The binder covers a surface formed by two short helical stretches and the loops that follow them, on a putative Se/S carrier protein-like domain-containing protein from Oscillospiraceae. All structures and binding outcomes described here are computational predictions, and none comes from an assay.

Target sequence: MNFEYCLIVFNSTHAAMAAEKALKGSFEITIMPTLREISQSCGISVRFLPGDYDAVKAFLPGSPVPEGSYTIYGVARVDGKVVPQQLYPELA

Starting antibody Fv: VH: DVQLQQSGAELVRPGASVKLSCKASGYDVLYLPLHWVKQTPVHGLEWIGAIFIGLGNTAYSQKFKGKATKTADKSSSTAYMELRSLTSEDSAVYYCTIPTRKGGFKQYWGQGTLVTVSS VL: DIVMTQSPKSMSMSVGERVTLSCKASENVKNLLSWYQQKPEQSPKLLIYGASNRYTGVPDRFTGSGSATDFTLTLSSVQAEDLADYYCGQLTVKLITFGAGTKLELK

Co-folded model of the target and the binder:
């Protein structure tokens, strides 16, 4: 799957701010509005490079970002439309 | 770029404690995890734990919980590691290191601190 | 806990020979694997990151390969300055795990 970017979405603004601080030194990240295609309560998301997915996923447990406060998507463009796919937690 | 300057060699008695330092300089060092690594001829390189100097979060290898305590001073960008109840098994070179993927993958190493535990 | 197993433990070589070093992980570490060179009295130096990417300034004779659990560092033609200890390490955020190292010696 070729993603244009990955996006971390959060259940609170506090979790989003904690994630930005924890990740910005180690990874190339950008804050952006949460895509409307994603049903989450927090409108702030962290964008990062798809090639860093495994490293970011390994980074988050035990970081200042609370367990269970985030979901990670890969975002692709298909026929001009933005298509998010949930990567973490994995769907059954 | 990041530079890591470690404190000088230590000669200490068994049962004592020692506090090692690693001063980080460069941009964004407060948001990078600083790792401590032990090196001996027998075991090679062993991870001890990590600390975010500016955030205070820590992680420890299970082996080193209770042996090592990490702290930091944000204002001086300095990480510290205290080793307690020293034995000859604690004689080693101790490194600090910072990996990052920002701006491409990089990993910075301090010059190492030799600790010799001698009766 | 992830265990990194390096082989061989040591190897004696002549200049110009081809060398292959092995590193095996007890769990899938994806491509989150680095190789380090260390000479006496020096800090480890990064050679390879992401399993196969040469770090800046590393000569073309060093090639990293593999993924998941099986990784290889190949030196296509050993030079005298390559005589050192070599370590693999998996590098996740909160846990770095190293192999025990391979010593490369001159015959």
């Amino acid at each position: 799957m070729n993603f244009e970017y990955c996006l971390i979405v959060f259940n609170s603004t506090h979790a989003a701010m904690a994630a930005e601080k924890a990740l910005k030194g180690s990874f190339e990240i950008t804050i952006m509005p949460t895509l409307r295609e994603i049903s989450q309560s927090c409108g702030i998301s962290v964008r990062f490079l798809p090639g860093d997915y495994d490293a970011v996923k390994a980074f988050l447990p035990g970081s200042p970002v609370p367990e269970g406060s985030y979901t990670i998507y890969g975002v692709a463009r298909v026929d001009g439309k933005v298509v998010p796919q949930q990567l973490y937690p994995e769907l059954a | 770029d990041v530079q890591l300057q470690q404190s000088g060699a230590e000669l200490v008695r068994p049962g004592a404690s020692v506090k090692l330092s690693c001063k980080a300089s460069g941009y964004d060092v407060l948001y990078l995890p600083l790792h401590w690594v032990k090196q001996t001829p027998v075991h090679g390189l062993e991870w001890i734990g990590a600390i975010f100097i500016g955030l205070g979060n820590t992680a420890y290898s299970q082996k080193f919980k209770g042996k090592a305590t990490k702290t930091a001073d944000k204002s001086s960008s300095t990480a510290y590691m205290e080793l307690r109840s020293l034995t000859s098994e604690d004689s080693a070179v101790y490194y600090c290191t910072i990996p990052t993927r920002k701006g491409g993958f990089k990993q910075y190493w301090g010059q190492g601190t030799l600790v010799t535990v001698s009766s | 806990d992830i265990v990194m197993t390096q082989s061989p433990k040591s190897m004696s070589m002549s200049v110009g020979e081809r060398v292959t070093l092995s590193c095996k992980a007890s769990e899938n570490v994806k491509n989150l694997l680095s190789w380090y060179q260390q000479k006496p009295e020096q800090s480890p130096k990064l050679l390879i990151y992401g399993a196969s990417n040469r770090y800046t300034g590393v000569p073309d004779r060093f090639t990293g390969s593999g993924s998941a659990t099986d990784f290889t560092l190949t030196l296509s033609s050993v030079q005298a300055e390559d005589l050192a200890d070599y370590y693999c390490g998996q590098l996740t955020v909160k846990l770095i795990t190293f192999g025990a190292g391979t010593k490369l010696e001159l015959k």

One stretch runs from target K21 to E28, and the other from G51 to P64. Antibody residues are labelled VH or VL and numbered sequentially along each chain. Each candidate is built on, and compared with, the best design so far, called the reference.

## Candidate 1: VH R101I/G103P

VH R101I/G103P seems, in the prediction, to hurt binding severely. In the reference, VH R101 pairs its backbone with target S26, lies against F27 and A55, and forms a salt bridge with D52, while the VH G103 backbone hydrogen-bonds to target E28. The candidate cannot be placed reliably on the target. Isoleucine removes the charge and proline constrains the CDR-H3 backbone, but their effects cannot be separated.

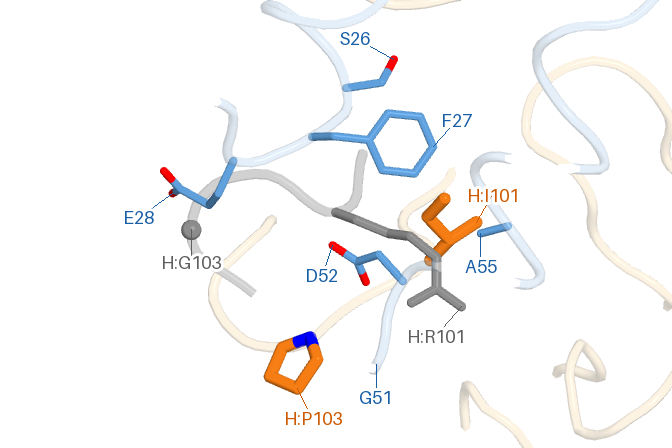
VH R101I/G103P superimposed on the reference pose, with old side chains gray, new ones orange and target residues, including S26, E28 and D52, blue. Each close-up shows one of several predicted models, with close polar atoms joined by dashes; a bond that most other predictions lack is treated as absent in the text.

## Candidate 2: VH K102Q

The predicted outcome of VH K102Q is a large loss. The lysine hydrogen-bonds to the backbone of target K24 and S26 and rests against G25, F27 and E28. With glutamine, no dependable binding geometry emerges, suggesting that the lysine's reach or positive charge helps anchor the loop.

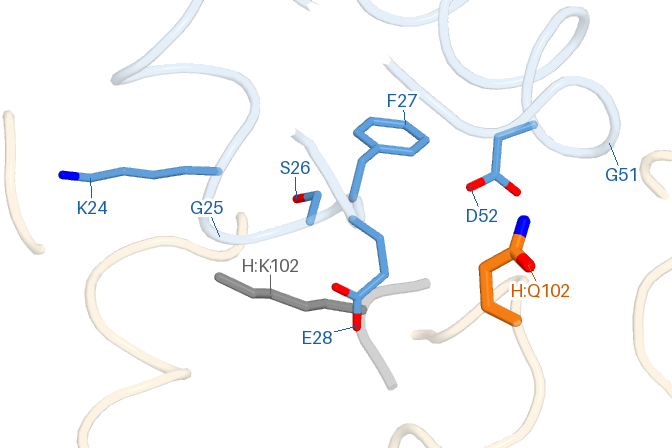
VH K102Q superimposed on the reference pose, beside target K24 through E28.

## Candidate 3: VH Y31D/P99L

Swapping in VH Y31D/P99L yields a stronger predicted binder, which becomes the reference. VH Y31 lies against target K21 and K24, whereas aspartate retains only K24. VH L99 grazes target S26, where proline had no persistent contact. Nearby, VH T100 gains a hydrogen bond to the S26 backbone and VH F52 reaches target P64, although VH R101 loses its salt bridge. An acid plausibly suits the neighbouring lysines, but neither mutation is tested alone.

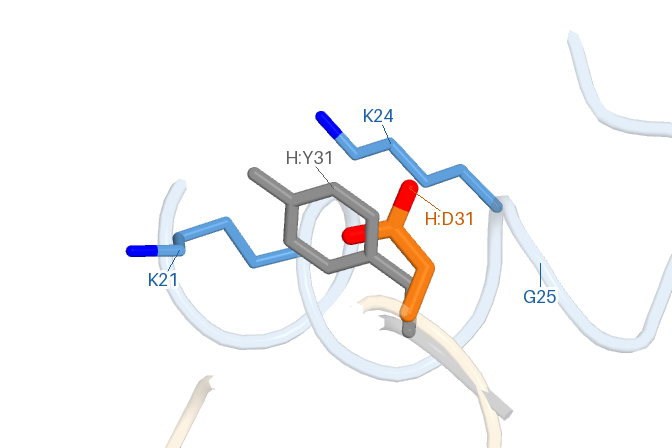
VH Y31D beside target K21, K24 and G25.

## Candidate 4: VH L55P

VH L55P weakens predicted binding. Leucine spans target K21 and P64, while proline keeps only P64, and a new contact between VH F52 and target S63 does not compensate. The longer side chain probably helps CDR-H2 bridge the two stretches.

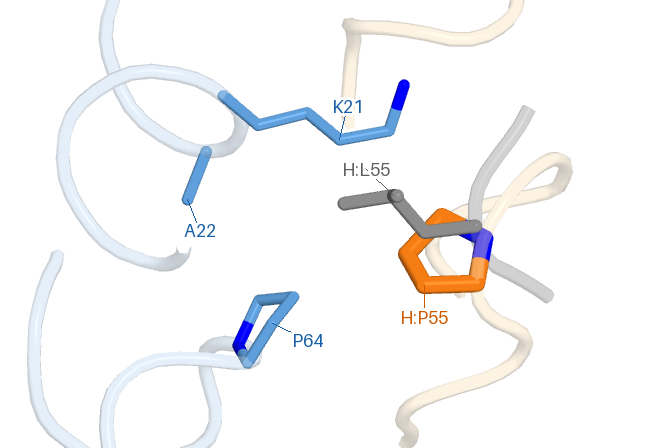
VH L55P with target K21, A22 and P64.

## Candidate 5: VH F52I/N57L

VH F52I/N57L appears to hurt modelled binding badly. Isoleucine gives up the phenylalanine's contacts with target F59 and P64. Leucine cannot make the asparagine's hydrogen bond to the target G62 backbone and only brushes P64. Contacts of VH D31 with target K24 and VH K102 with G25 also disappear. New polar interactions from VH R101 and VL K94 evidently fail to offset these losses.

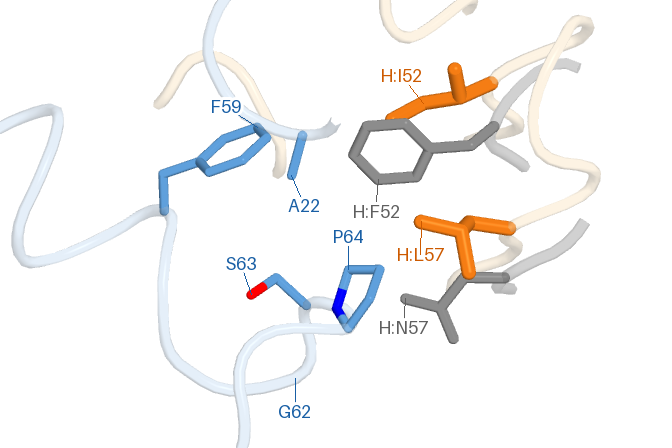
VH F52I/N57L near target F59, G62 and P64.

## Candidate 6: VH L55V/T100V and VL K30G

The computed outcome of VH L55V/T100V with VL K30G is a large loss. VH V55 no longer reaches target K21, VH V100 lacks the hydroxyl that could sustain threonine's hydrogen bonds to the G25 and S26 backbone, and VL G30 abandons target D54. The contacts of VH D31 with target K24 and VH K102 with G25 also lapse. Any of the mutations could be responsible.

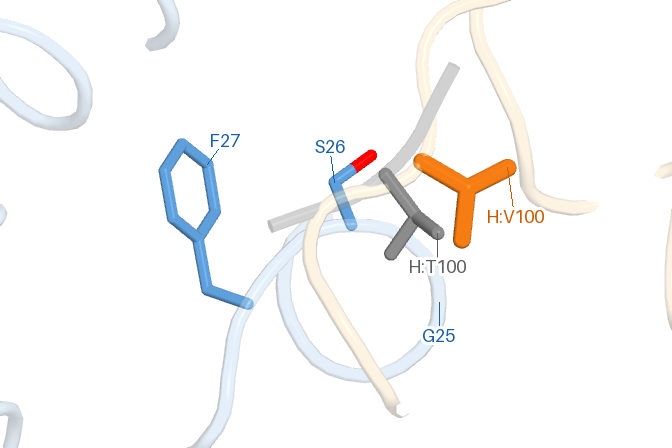
VH T100V beside target G25, S26 and F27.

## Candidate 7: VH L32V

Swapping in VH L32V leaves predicted binding about the same, and the reference is retained. Leucine touches target G25 and S26, and valine only G25, so the extra reach seems dispensable.

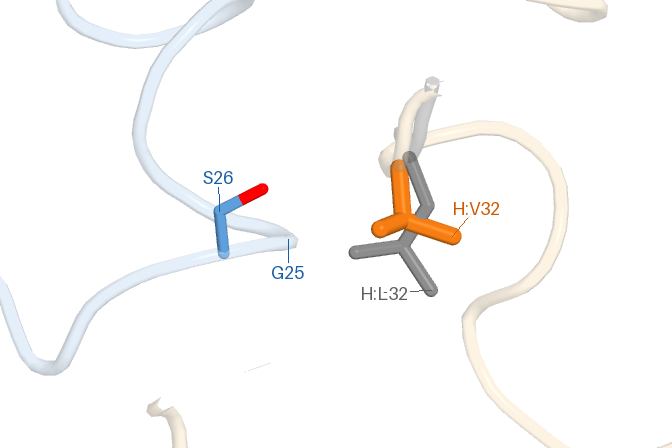
VH L32V beside target G25 and S26.

## Candidate 8: VH F52M

VH F52M leaves modelled binding essentially unchanged and is not kept. Methionine trades contacts with target F59 and P64 for a glancing one with A22, and VH G103 loses its hydrogen bond to target E28. The contacts do not explain this tolerance, but a ring at VH 52 appears optional.

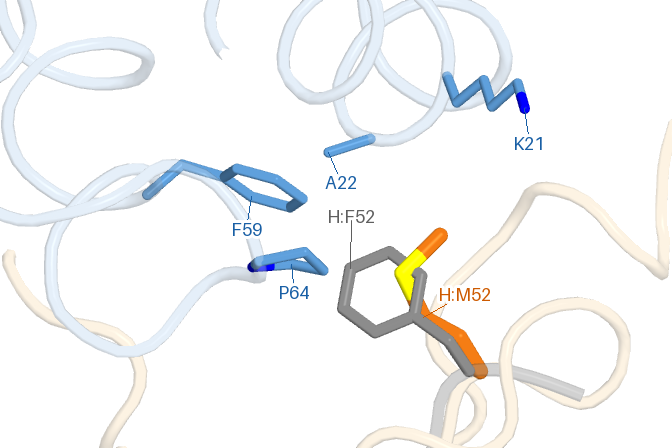
VH F52M among target K21, A22, F59 and P64.

## Candidate 9: VH N57F

VH N57F seems to help predicted binding and is carried forward. Asparagine hydrogen-bonds to the target G62 backbone and touches P64, whereas phenylalanine lies across G62, S63 and P64. A broad, flat ring probably covers this loop well enough to outweigh the lost hydrogen bond. Leucine, tried alongside VH F52I, achieves no such coverage.

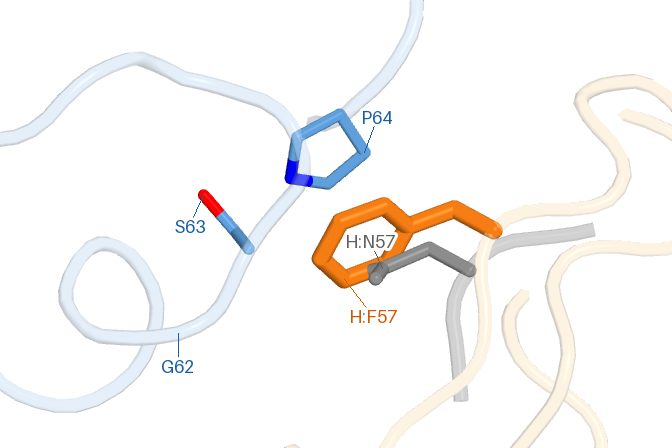
VH N57F with target G62, S63 and P64.

## Candidate 10: VH L32K/R101N and VL K94M

For VH L32K/R101N with VL K94M, the predicted outcome is a severe loss. In the reference, VH L32 contacts target G25 and S26, VH R101 engages S26, F27 and A55, and VL K94 touches G62. The candidate has no trustworthy placement. As in candidate 1, replacing the arginine accompanies the loss, though again with other mutations present.

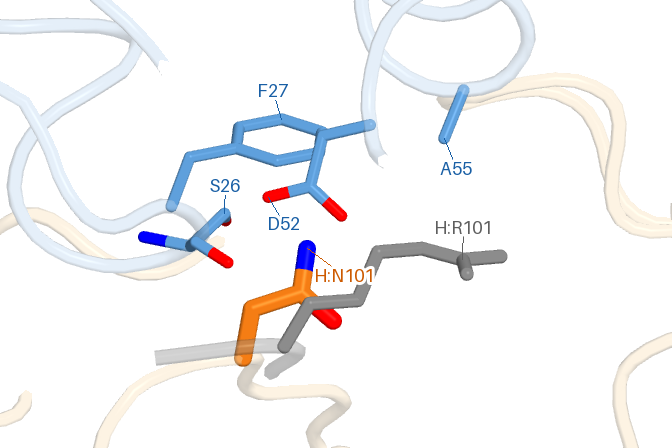
VH R101N superimposed on the reference pose, near target S26, F27, D52 and A55.

## Candidate 11: VL L32S

Swapping in VL L32S gives a weaker predicted binder. Leucine rests on target D54 and A55, while the small, polar serine holds no lasting contact. Salt bridges appear from VH R101 to target D52 and from VL K30 to D54, yet apparently cannot replace nonpolar coverage of this helix.

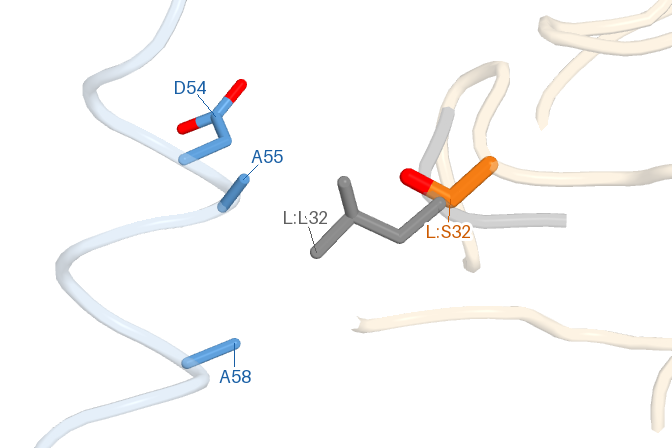
VL L32S facing target D54, A55 and A58.

## Candidate 12: VL K94L

VL K94L leaves computed binding about level, so the reference stands. Lysine touches target G62, and leucine instead meets F59 and S63. This looks like an even exchange at a position that needs no positive charge.

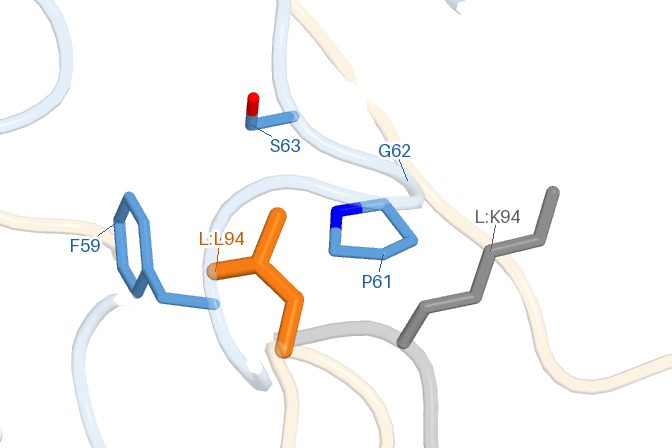
VL K94L near target F59, G62 and S63.

## Candidate 13: VH G103T

VH G103T appears to hurt predicted binding greatly. The glycine's backbone hydrogen bond to target E28 gives way to a marginal contact, and VH K102 also loses touch with E28. A branched side chain probably crowds the site or disfavours a backbone conformation open to glycine, which would also fit the proline in candidate 1.

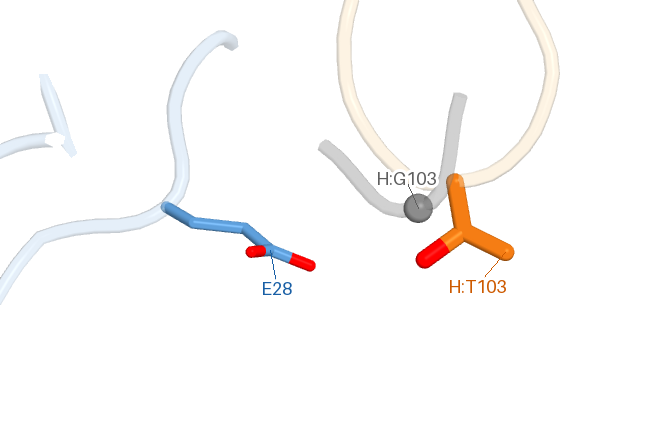
VH G103T beside target E28.

## Candidate 14: VH I53L and VL V93P/K94L

The modelled outcome of VH I53L with VL V93P/K94L is an improvement, and all three mutations enter the reference. VH 53 has no persistent target contact before or after. VL P93 skims target A58 and F59, where valine rested on F59, and VL L94 again exchanges G62 for F59 and S63. VH R101 regains its salt bridge with target D52, while VH L32 loses S26. Since VL K94L alone is neutral, the gain presumably needs at least one of its partners, perhaps through loop shaping.

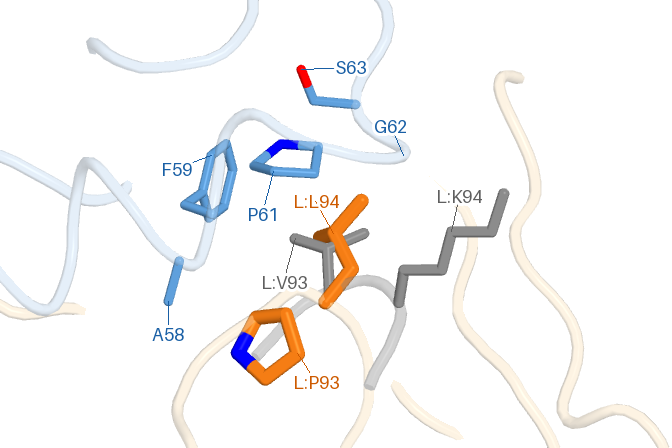
VL V93P/K94L near target A58, F59, G62 and S63.

## Candidate 15: VL T92A

Swapping in VL T92A gives a comparable predicted binder and is not adopted. Both residues only graze target A58, so the threonine's hydroxyl seems to contribute little.

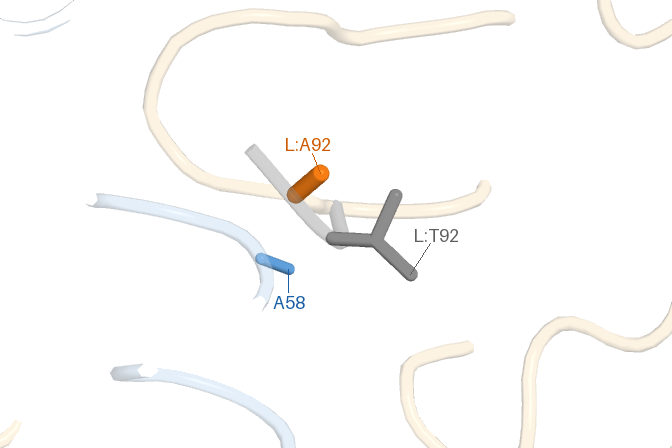
VL T92A beside target A58.

## Candidate 16: VH F52H

VH F52H strengthens predicted binding and is carried forward. Phenylalanine contacts target A22, F59 and P64, whereas histidine only brushes K21 and A22. However, VH L55 now reaches target A22 and VH F57 gains A22 and F59, although VL L94 loses S63. The smaller ring may let its neighbours settle closer, making the benefit indirect.

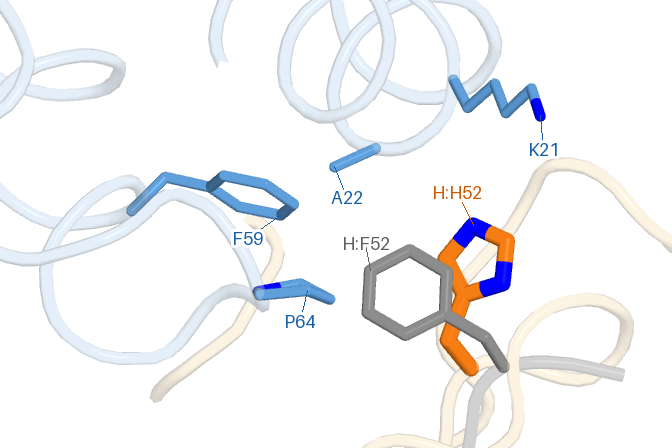
VH F52H among target K21, A22, F59 and P64.

## Candidate 17: VH D31R

VH D31R seems to hurt predicted binding severely. Aspartate lies against target K24, but with arginine no credible complex is obtained. Repulsion from target K21 and K24 is a likely cause, since both neutral tyrosine and acidic aspartate are accommodated here.

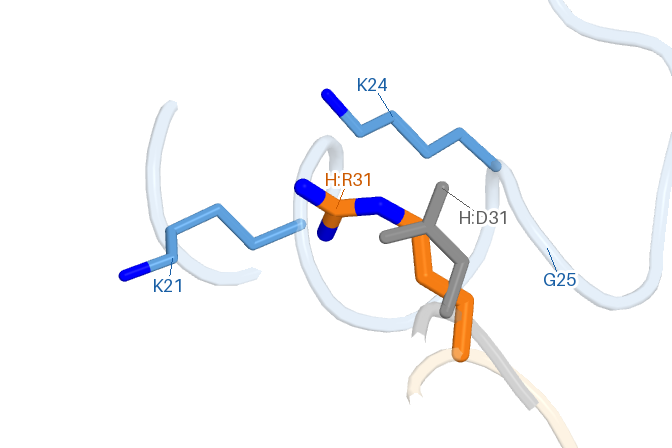
VH D31R superimposed on the reference pose, beside target K21, K24 and G25.

## The design and its target

The best design overall is candidate 16, which carries VH Y31D/F52H/I53L/N57F/P99L and VL V93P/K94L. It is predicted to bind far better than the starting Fv, through a confidently modelled interface.

Final sequence: VH: DVQLQQSGAELVRPGASVKLSCKASGYDVLDLPLHWVKQTPVHGLEWIGAIHLGLGFTAYSQKFKGKATKTADKSSSTAYMELRSLTSEDSAVYYCTILTRKGGFKQYWGQGTLVTVSS VL: DIVMTQSPKSMSMSVGERVTLSCKASENVKNLLSWYQQKPEQSPKLLIYGASNRYTGVPDRFTGSGSATDFTLTLSSVQAEDLADYYCGQLTPLLITFGAGTKLELK

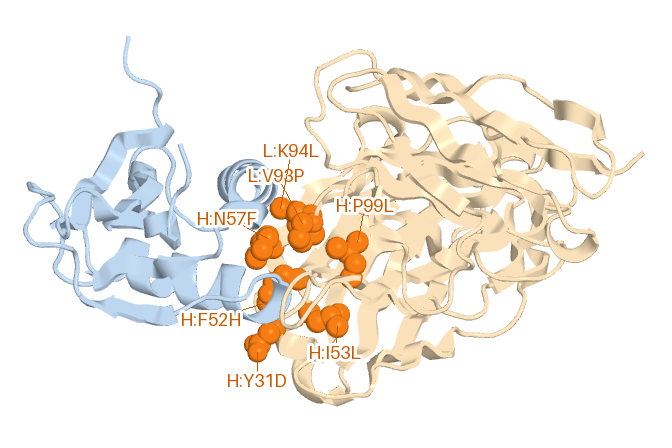
The final complex, with the target pale blue, the binder pale orange and side chains that differ from the start as orange spheres.

The predictions favor a CDR-H3 that hydrogen-bonds along target K24 to E28, largely through the target's backbone. Lysine at VH 102 and glycine at VH 103 have the clearest support. The hydroxyl of VH T100 and the long, basic VH R101 also look worth keeping, although neither is mutated alone.

Around this anchor, the predictions favor nonpolar coverage: an aromatic ring at VH 57 over target A22, F59 and G62 to P64, leucine at VH 55 reaching K21, and leucine at VL 32 over D54 and A55. Histidine is preferred at VH 52 alongside VH F57, and VL P93 and L94 both rest on target F59 in the final model. VH 32, VL 92 and VL 94 tolerate the single substitutions tried.

The changes to avoid are positive charge at VH 31, which faces the target's lysines, added bulk at VH 103, and shortening of the leucines at VH 55 and VL 32. Added salt bridges are a poor guide, since they appear in both stronger and weaker predicted binders.